Student: How does a binder grip a surface where a few greasy side chains lie among asparagines, serines and charged residues? Covering the greasy ones releases water, but any polar group buried with them needs a new partner. That is the problem for an 80-residue minibinder against a DUF302 domain-containing protein from the Bacteroidota/Chlorobiota group.

The target sequence is: MKYYINKIVNTDIETATNKITAELQKEGFGIVTQFDVHKALKEKMDLDFRPYRILGACNPPFALKSINAEDKIGTFLPCNVMLQEENGKTEIAIINPVAMMQSVENEEMKAIANEIALKLNSALSKV

The starting binder is: SDEIYFNMLKQAGVSDEDVQDIRDAAKKVKDEGKRKQALEILAGLGKGIDLDTVIQKLIDFARNNPKEMEETVIMINAIN

Predicted complex (target, then binder):
Amino acid sequence: MKYYINKIVNTDIETATNKITAELQKEGFGIVTQFDVHKALKEKMDLDFRPYRILGACNPPFALKSINAEDKIGTFLPCNVMLQEENGKTEIAIINPVAMMQSVENEEMKAIANEIALKLNSALSKV
Amino acid sequence: SDEIYFNMLKQAGVSDEDVQDIRDAAKKVKDEGKRKQALEILAGLGKGIDLDTVIQKLIDFARNNPKEMEETVIMINAIN
């Protein structure tokens, strides 16, 4: 089982970020963090790296349900979205919550993860 | 048998690992009618239906069939 779902789009990273952010918002996810790995590598190591971005997406009602069901689940939150640009295209990859639940022995949390997975797949399918 | 659906997925370019995930999930669906409905939606990839349309149909199927939601989500993740 892959730990991610993904799609390649024929846009730059900024356009792709705007599109996935809008589709995630329709599913109740807000972007709470952004980390540009290539900027950190340039600043800390003087290394040129392709545009590589990590977004943290949070759906507050589902985050609350998850924490109430499995109190240490916060180690898996927020839902990470990766974008990387190469050859004029951008790949978007989103965490697969079902794969993450393989190590979690909690049926209520697995059911919540299935619902989160439906929302993430719906958002990605519309980009 | 369900093997016709798995062969259509392989012909559509779904990896052997992803087809195996779908096969394992399908085995867990006790309702034969629901299992065949989900597999037929997936087989749309072999009939030239675009991926995003197949995914949306499976999302709708999962929402309408809560007993089969876990298995259907595994199938969706295997093709997305």
């Amino acid at each position: 089982m892959k730990y991610y779902i993904n799609k390649i789009v024929n846009t730059d990273i900024e356009t792709a970020t705007n599109k996935i952010t809008a589709e995630l918002q329709k599913e109740g996810f807000g972007i709470v963090t952004q980390f540009d790995v290539h900027k950190a590598l340039k600043e800390k190591m003087d290394l040129d790296f392709r545009p590589y971005r990590i977004l943290g997406a949070c759906n507050p009602p589902f985050a609350l349900k998850s924490i109430n069901a499995e109190d240490k689940i916060g180690t898996f939150l927020p839902c990470n979205v990766m974008l990387q640009e190469e050859n004029g295209k951008t790949e978007i990859a989103i965490i697969n919550p079902v794969a993450m639940m393989q190590s979690v022995e909690n049926e209520e949390m697995k059911a919540i993860a299935n619902e989160i997975a439906l929302k993430l797949n719906s958002a990605l399918s519309k980009v | 048998s369900d093997e016709i659906y798995f062969n259509m997925l392989k012909q559509a370019g779904v990896s052997d690992e992803d087809v195996q995930d779908i096969r394992d999930a399908a085995k867990k669906v006790k309702d034969e009618g629901k299992r065949k409905q989900a597999l037929e939606i997936l087989a749309g990839l072999g009939k030239g239906i675009d991926l995003d349309t197949v995914i949306q149909k499976l999302i709708d199927f999962a929402r309408n069939n809560p007993k089969e939601m876990e298995e259907t989500v595994i199938m969706i993740n295997a093709i997305n």

Tutor: Every structure and outcome here is computed by structure prediction, and none comes from a binding measurement. The binder presents helices 4 and 5 to a target helix bearing Asn114, Leu118, Asn121 and Ser125, and to a strand bearing Ile5, Asn6 and Lys7. Each step makes swaps in the incumbent, the best binder so far.

Student: Does E17D/M69S/A78K favour binding or disfavour it?

Tutor: It strongly disfavours predicted binding, and no reliable bound arrangement emerges. Binder Met69, on helix 5, rests against target Asn114 and Leu118, whereas the other two positions only graze the target. Serine may be too short and polar to cover that leucine, though its effect is not isolated.

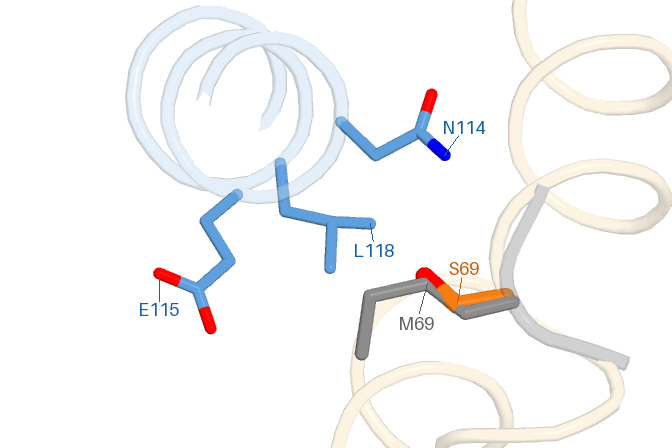
M69S is shown with the old side chain in gray, the new one in orange, and target Asn114, Glu115 and Leu118 in blue. The close-ups each come from a single predicted structure, whose polar contacts are dashed; the text counts only contacts that most of the models share.

Student: Is binding enhanced by E70D/I74V/N77H/A78R?

Tutor: No, it is predicted to be greatly diminished, with the binder's placement uncertain. Among these helix 5 residues, Asn77 hydrogen-bonds to target Asn96 and Asn121, and Ile74 lies against target Met1. A histidine ring may not reproduce the small amide's bonding geometry.

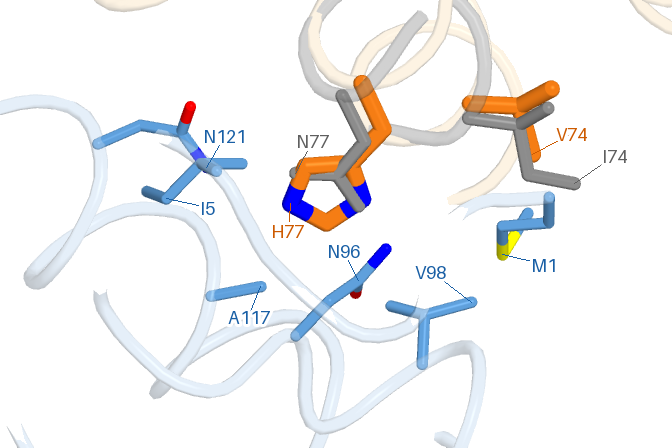
N77H and I74V appear with target Met1, Ile5, Asn96 and Asn121.

Student: Does Q56W/N80I outperform the incumbent?

Tutor: No, it underperforms badly in the prediction, which finds no convincing complex. The binder's terminal Asn80 makes a backbone hydrogen bond with target Asn6 and also bonds to target Asn121. Isoleucine has no polar side chain to offer there, while tryptophan at 56, on helix 4, might crowd the target helix.

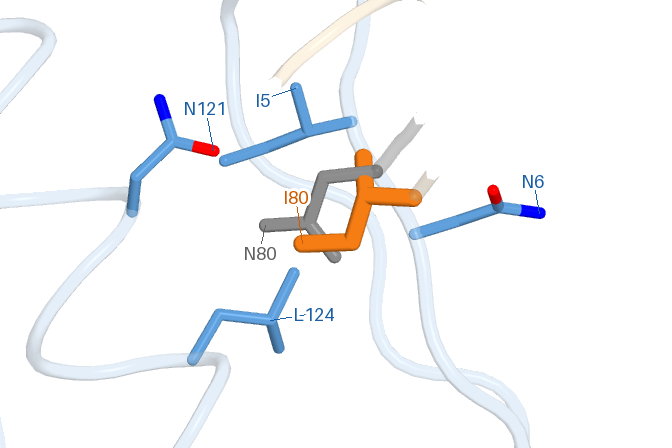
N80I is drawn beside target Ile5, Asn6, Asn121 and Leu124.

Student: What consequence does I59H/I74M/I76L/N77W have for binding?

Tutor: Predicted binding becomes much weaker. Binder Trp77 spreads over target residues including Tyr4, Ile95 and Pro97, and binder His59 bonds to target Asn121. However, the Asn77 hydrogen bonds disappear, as does the salt bridge from binder Asp52 to target Lys7. The added bulk may lever the helices out of position.

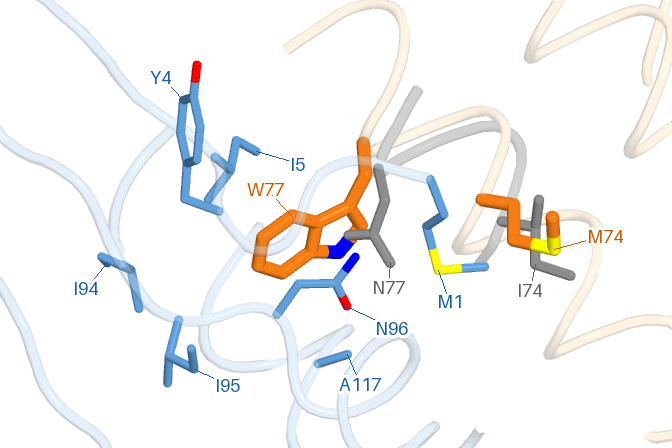
N77W and I74M are shown among target Met1, Tyr4, Ile5, Ile95 and Asn96.

Student: Is I55K/E70Q/A78V favourable or unfavourable for binding?

Tutor: Unfavourable, as modelled. Binder Ile55, on helix 4, sits against target Ser125, whereas lysine merely brushes target Asn121. Binder Gln70 settles closer to target Asn114, but binder Met69 leaves target Leu118. Lost nonpolar contact plausibly outweighs the gains.

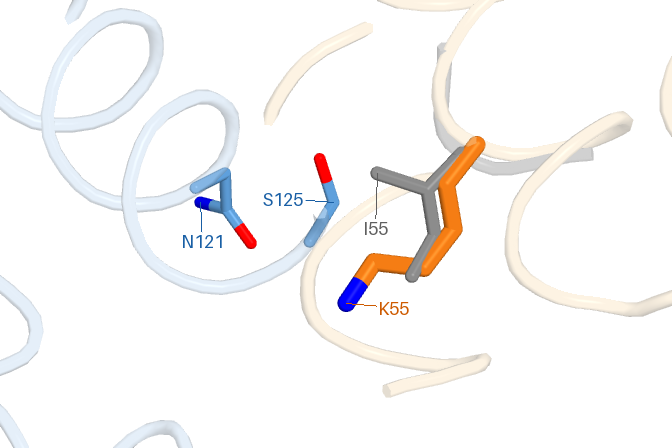
I55K appears with target Asn121 and Ser125.

Student: Does M69L/N80Q enhance binding?

Tutor: Yes, predicted binding is enhanced, and this becomes the incumbent. Binder Leu69 keeps methionine's contacts with target Asn114 and Leu118 and adds Glu115. Binder Gln80 stays against target Ile5 and bonds to the Asn6 backbone, giving up the bond to Asn121. Binder Ile59 also reaches target Leu118, although some helix 5 contacts loosen. Leucine may cover the patch with less flexibility to lose, but either swap could supply the gain.

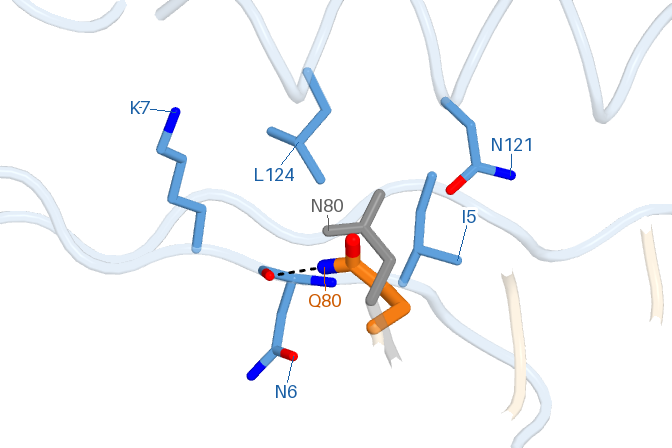
N80Q is shown with target Ile5, Asn6, Lys7 and Asn121.

Student: Does I55H/I74L outperform this new incumbent?

Tutor: No, it is predicted to underperform. Binder His55 turns a faint contact with target Asn121 into a hydrogen bond, and position 74 stays marginal. Yet binder Asp52 loses target Lys7 and Ser125, so the new bond may come at the price of a more useful pairing.

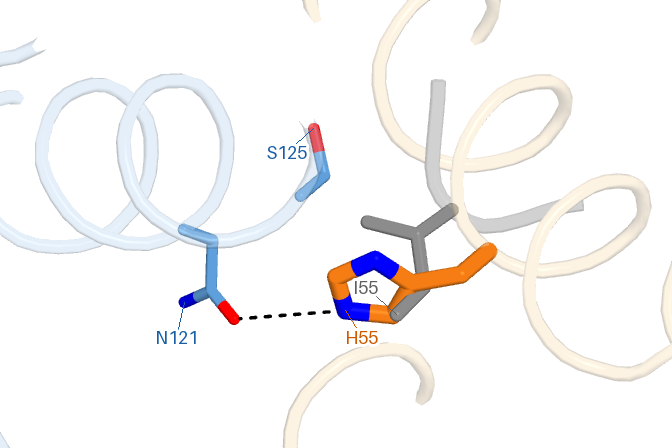
I55H is drawn beside target Asn121 and Ser125.

Student: What does D52S/E70F/N77D do to binding?

Tutor: Computed binding becomes far weaker, with no trustworthy placement. Serine removes the helix 4 charge that pairs with target Lys7, and phenylalanine replaces a glutamate lying on target Asn114. Aspartate at 77 would put a charge near target Ile5 and Val98, where shedding water could be costly.

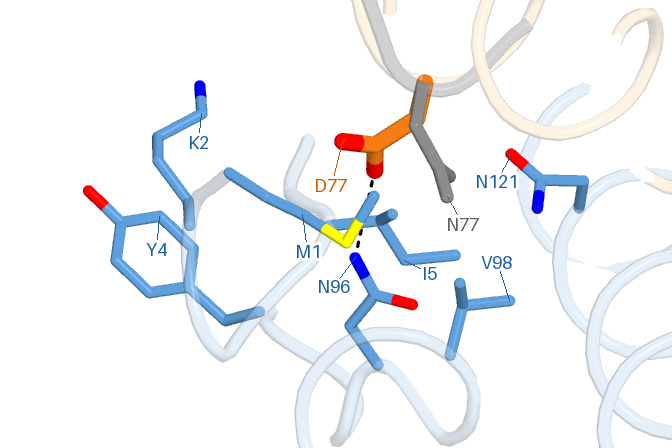
N77D appears among target Met1, Ile5, Asn96, Val98 and Asn121.

Student: Does D52N/I55L/E70I favour binding or disfavour it?

Tutor: The prediction disfavours it heavily. Binder Asn52 has aspartate's shape without its charge, and only skims target Lys7 and Ser125. Binder Leu55 has no lasting contact, while Ile70 still meets target Asn114. The missing salt bridge is a likely contributor.

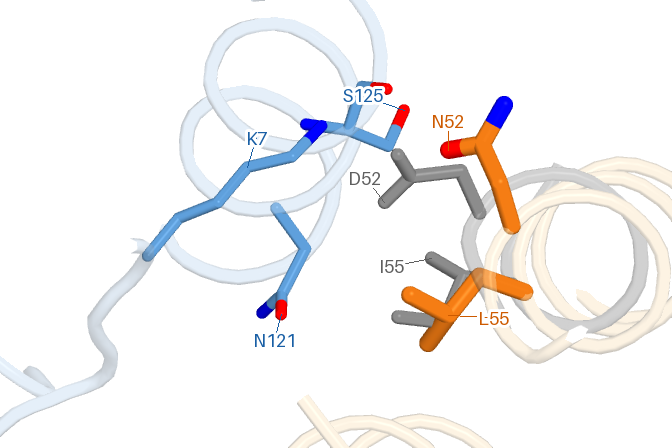
D52N and I55L are shown with target Lys7, Asn121 and Ser125.

Student: Is binding enhanced by D52T/Q80N?

Tutor: No, modelled binding is sharply diminished. Binder Asn80 recovers its original hydrogen bonds with target Asn6 and Asn121 but no longer rests on Ile5. Binder Thr52 cannot form a salt bridge with target Lys7. That again suggests the charge matters, although reversing the swap at 80 may cost something too.

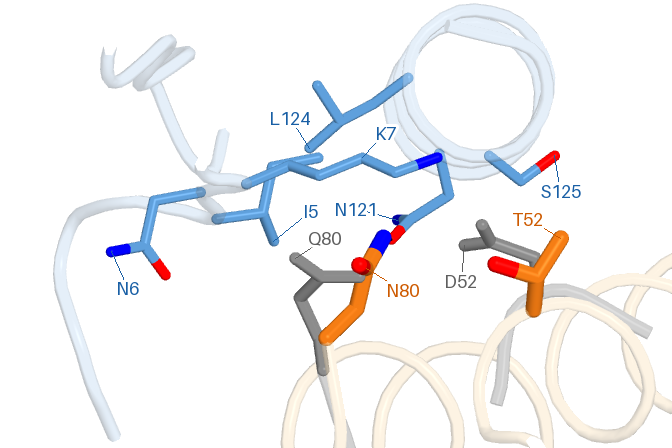
Q80N and D52T appear with target Ile5, Asn6, Lys7, Asn121 and Ser125.

Student: Does Q56V/E70Y/V73I/N77K bind better than the incumbent?

Tutor: No, it is expected to do far worse, and its position on the target is unresolved. Valine cannot make the side-chain hydrogen bond from binder Gln56 to the backbone of target Ser125. Lysine at 77 brings length and charge near target Ile5 and Val98. The blame cannot be divided among the four swaps.

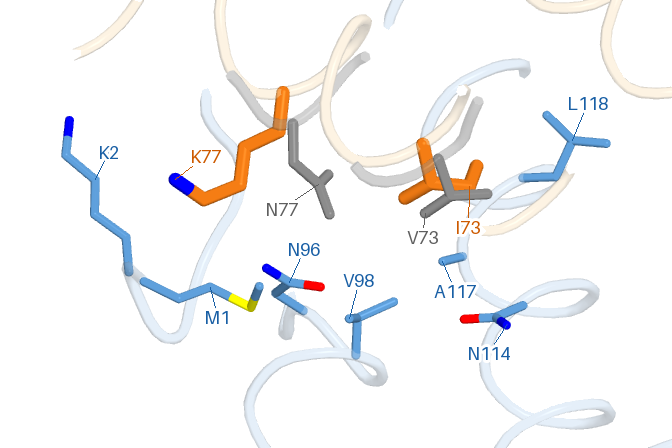
N77K and V73I are drawn with target Asn96, Val98, Asn114 and Leu118.

Student: What consequence does R63N/E70T have?

Tutor: Binding becomes much weaker in the prediction. Binder Arg63, on helix 4, forms a salt bridge with target Glu27, while the short, neutral asparagine only grazes target Leu118. Binder Thr70 adds a hydrogen bond to target Asn114, which apparently cannot make up for the lost charge pair.

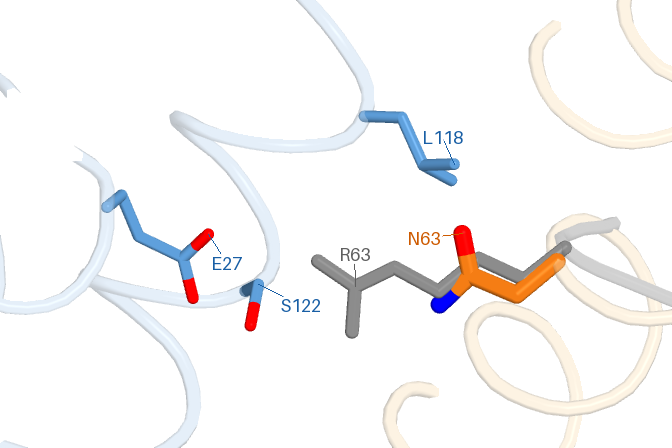
R63N is shown with target Glu27, Leu118 and Ser122.

Student: Is binding favoured or disfavoured by L51R/Q56L/I59V?

Tutor: Favoured, by the prediction, and all three helix 4 swaps join the incumbent. Binder Leu56 trades glutamine's hydrogen bond for packing along target Ser122, Ser125 and Lys126. Even polar residues offer carbon atoms for a leucine to cover, which may explain the gain. The smaller binder Val59 keeps target Leu118 and Ser122 but releases Asn121, and binder Arg51 just reaches target Asn6. No swap can take sole credit.

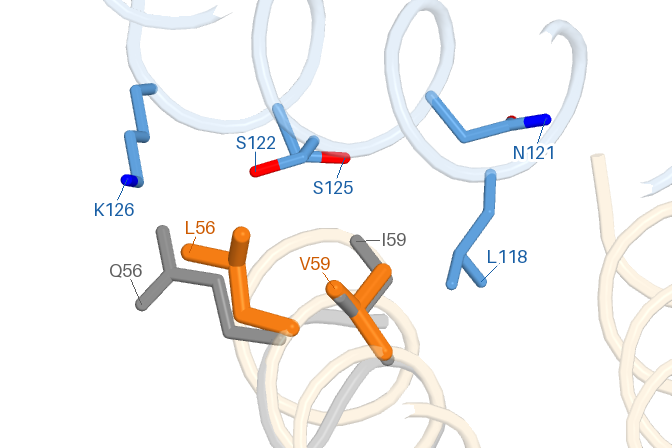
I59V and Q56L appear with target Leu118, Ser122, Ser125 and Lys126.

Student: Does I22V/A38L/T53D/E71P enhance binding?

Tutor: Yes, computed binding is enhanced, and all four carry forward. These positions, spread over helices 2 to 5, have no persistent contact with the target before or after. Binder Gln80 switches its hydrogen bond from target Asn121, where the previous step leaves it, back to the Asn6 backbone. The contacts do not really explain the gain; a shift in the binder's own fold is possible.

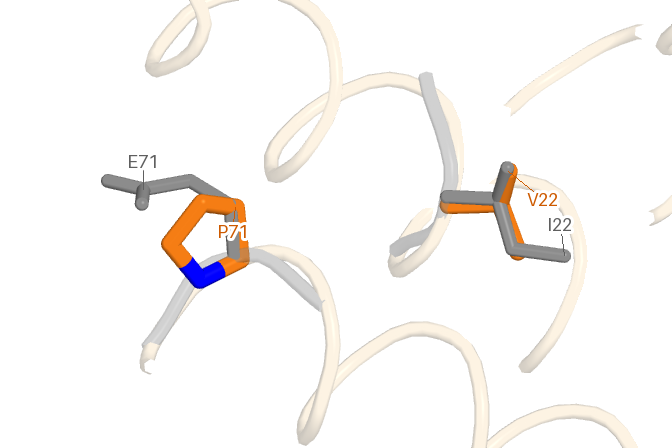
I22V and E71P are shown with no target residue near enough to draw.

Student: Does I55H/R63W outperform that incumbent?

Tutor: No, it falls far behind in predicted binding, with no dependable complex. Tryptophan removes the positive charge of binder Arg63 from beside target Lys119, but also sacrifices the salt bridge to target Glu27. Histidine at 55 features in an earlier loss, so both swaps are suspect.

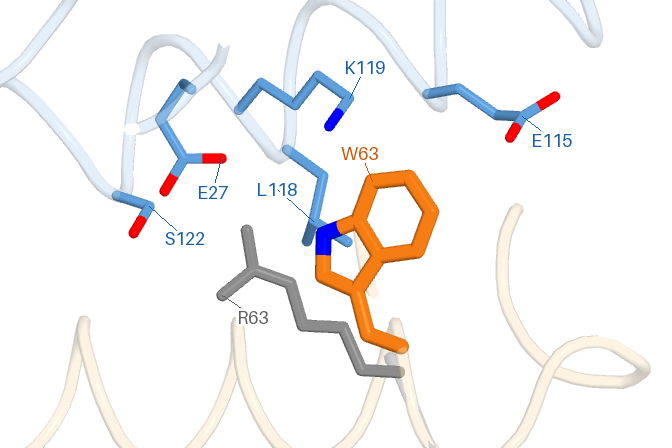
R63W, laid onto the earlier design's pose, appears with target Glu27, Glu115, Leu118 and Lys119.

Student: How does D52E/Q80G affect binding?

Tutor: Modelled binding becomes far weaker. Binder Glu52 still touches target Lys7 and Ser125 but forms neither the salt bridge nor the incumbent's hydrogen bond to Ser125, suggesting that reach matters as well as charge. Binder Gly80 lets go of target Ile5 and Asn6.

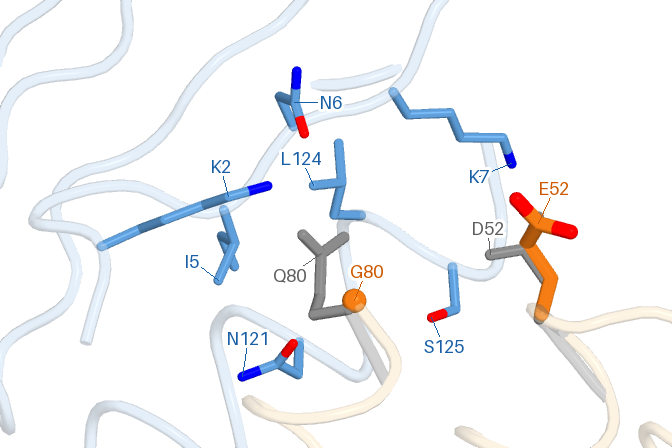
D52E and Q80G are drawn with target Ile5, Asn6, Lys7 and Ser125.

Student: Does E17D/L56M/V73L favour binding or disfavour it?

Tutor: It strongly disfavours binding, as computed. Binder Leu73 extends beyond target Asn114 to Ala117 and Leu118, but binder Met56 keeps only target Ser125, losing Ser122 and Lys126. Binder Asp17, on helix 2, drops a faint contact with target Met1. Poorer coverage at 56 or extra bulk at 73 could be responsible.

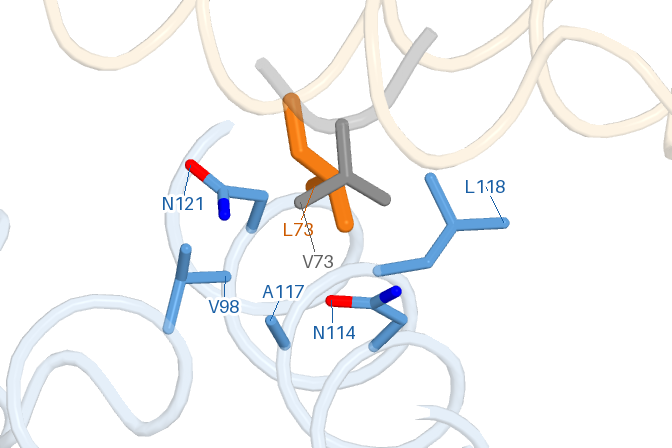
V73L is shown beside target Asn114, Ala117 and Leu118.

Student: Is binding enhanced by I55L/L69T?

Tutor: No, it is predicted to be diminished. Binder Thr69 only brushes target Asn114, Glu115 and Leu118, which leucine covers, and binder Val59 also slips off Leu118. Position 55 remains peripheral. Like serine, threonine at 69 is probably too short and polar.

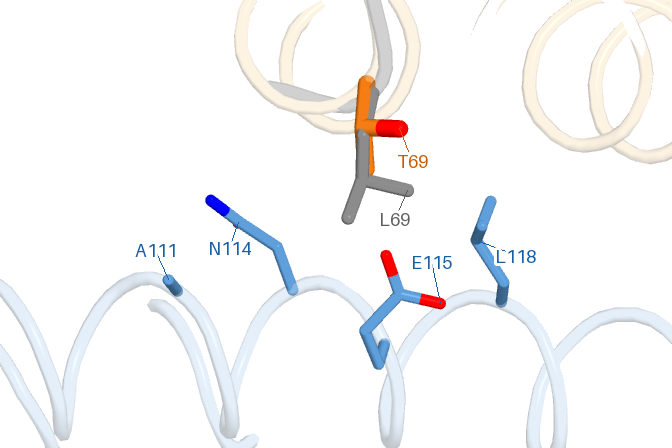
L69T appears with target Ala111, Asn114, Glu115 and Leu118.

Student: Does R51L/L69Q/N77S/Q80N outperform the incumbent?

Tutor: No, it underperforms by a wide predicted margin. Binder Ser77 bonds to target Asn96, and binder Asn80 exchanges target Asn6 for Lys2 and Asn121. Meanwhile binder Leu51 falls out of contact, Gln69 misses target Glu115, and Val59 leaves target Leu118 and Ser122. New hydrogen bonds seem a poor substitute for that packing.

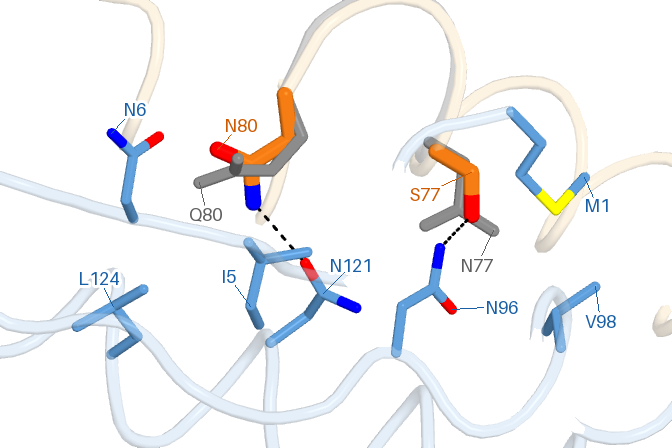
Q80N and N77S are shown with target Met1, Ile5, Asn6, Asn96 and Asn121.

Student: Which design comes out best overall?

Tutor: The one combining M69L/N80Q, L51R/Q56L/I59V and I22V/A38L/T53D/E71P. It is predicted to bind far better than the start, with a confidently modelled interface.

Its sequence is: SDEIYFNMLKQAGVSDEDVQDVRDAAKKVKDEGKRKQLLEILAGLGKGIDRDDVILKLVDFARNNPKELEPTVIMINAIQ

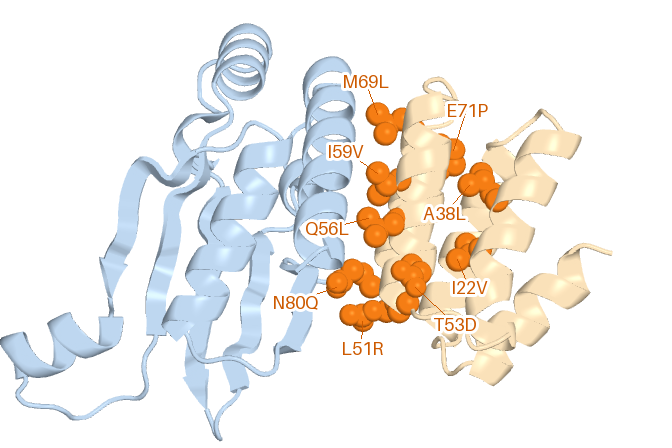
The whole final complex shows the target in pale blue and the binder in pale orange, with side chains that differ from the start as orange spheres.

Student: So what does this target want from a binder?

Tutor: The predictions favour moderately sized aliphatic side chains along the target helix. Binder Val59, Ala62 and Leu69 surround target Leu118, while binder Leu56 covers target Ser122, Ser125 and Lys126. Binder Glu70 and Val73 rest on target Asn114, and binder Ile76 on target Asn121.

Around that packing, they favour polar groups with suitable reach: a short acid at 52 for target Lys7, arginine at 63 for target Glu27, and glutamine at 80 for the backbone of target Asn6. They also favour keeping binder Ile55 and Asn77, whose final contacts are light but whose replacements all occur in losing designs.

Since swaps always come in groups, each preference is an inference. Within that limit, the predictions argue against polar residues at 69, bulk or charge at 77, neutralising or lengthening Asp52, and accepting a new hydrogen bond at the cost of a salt bridge or the cover over target Leu118.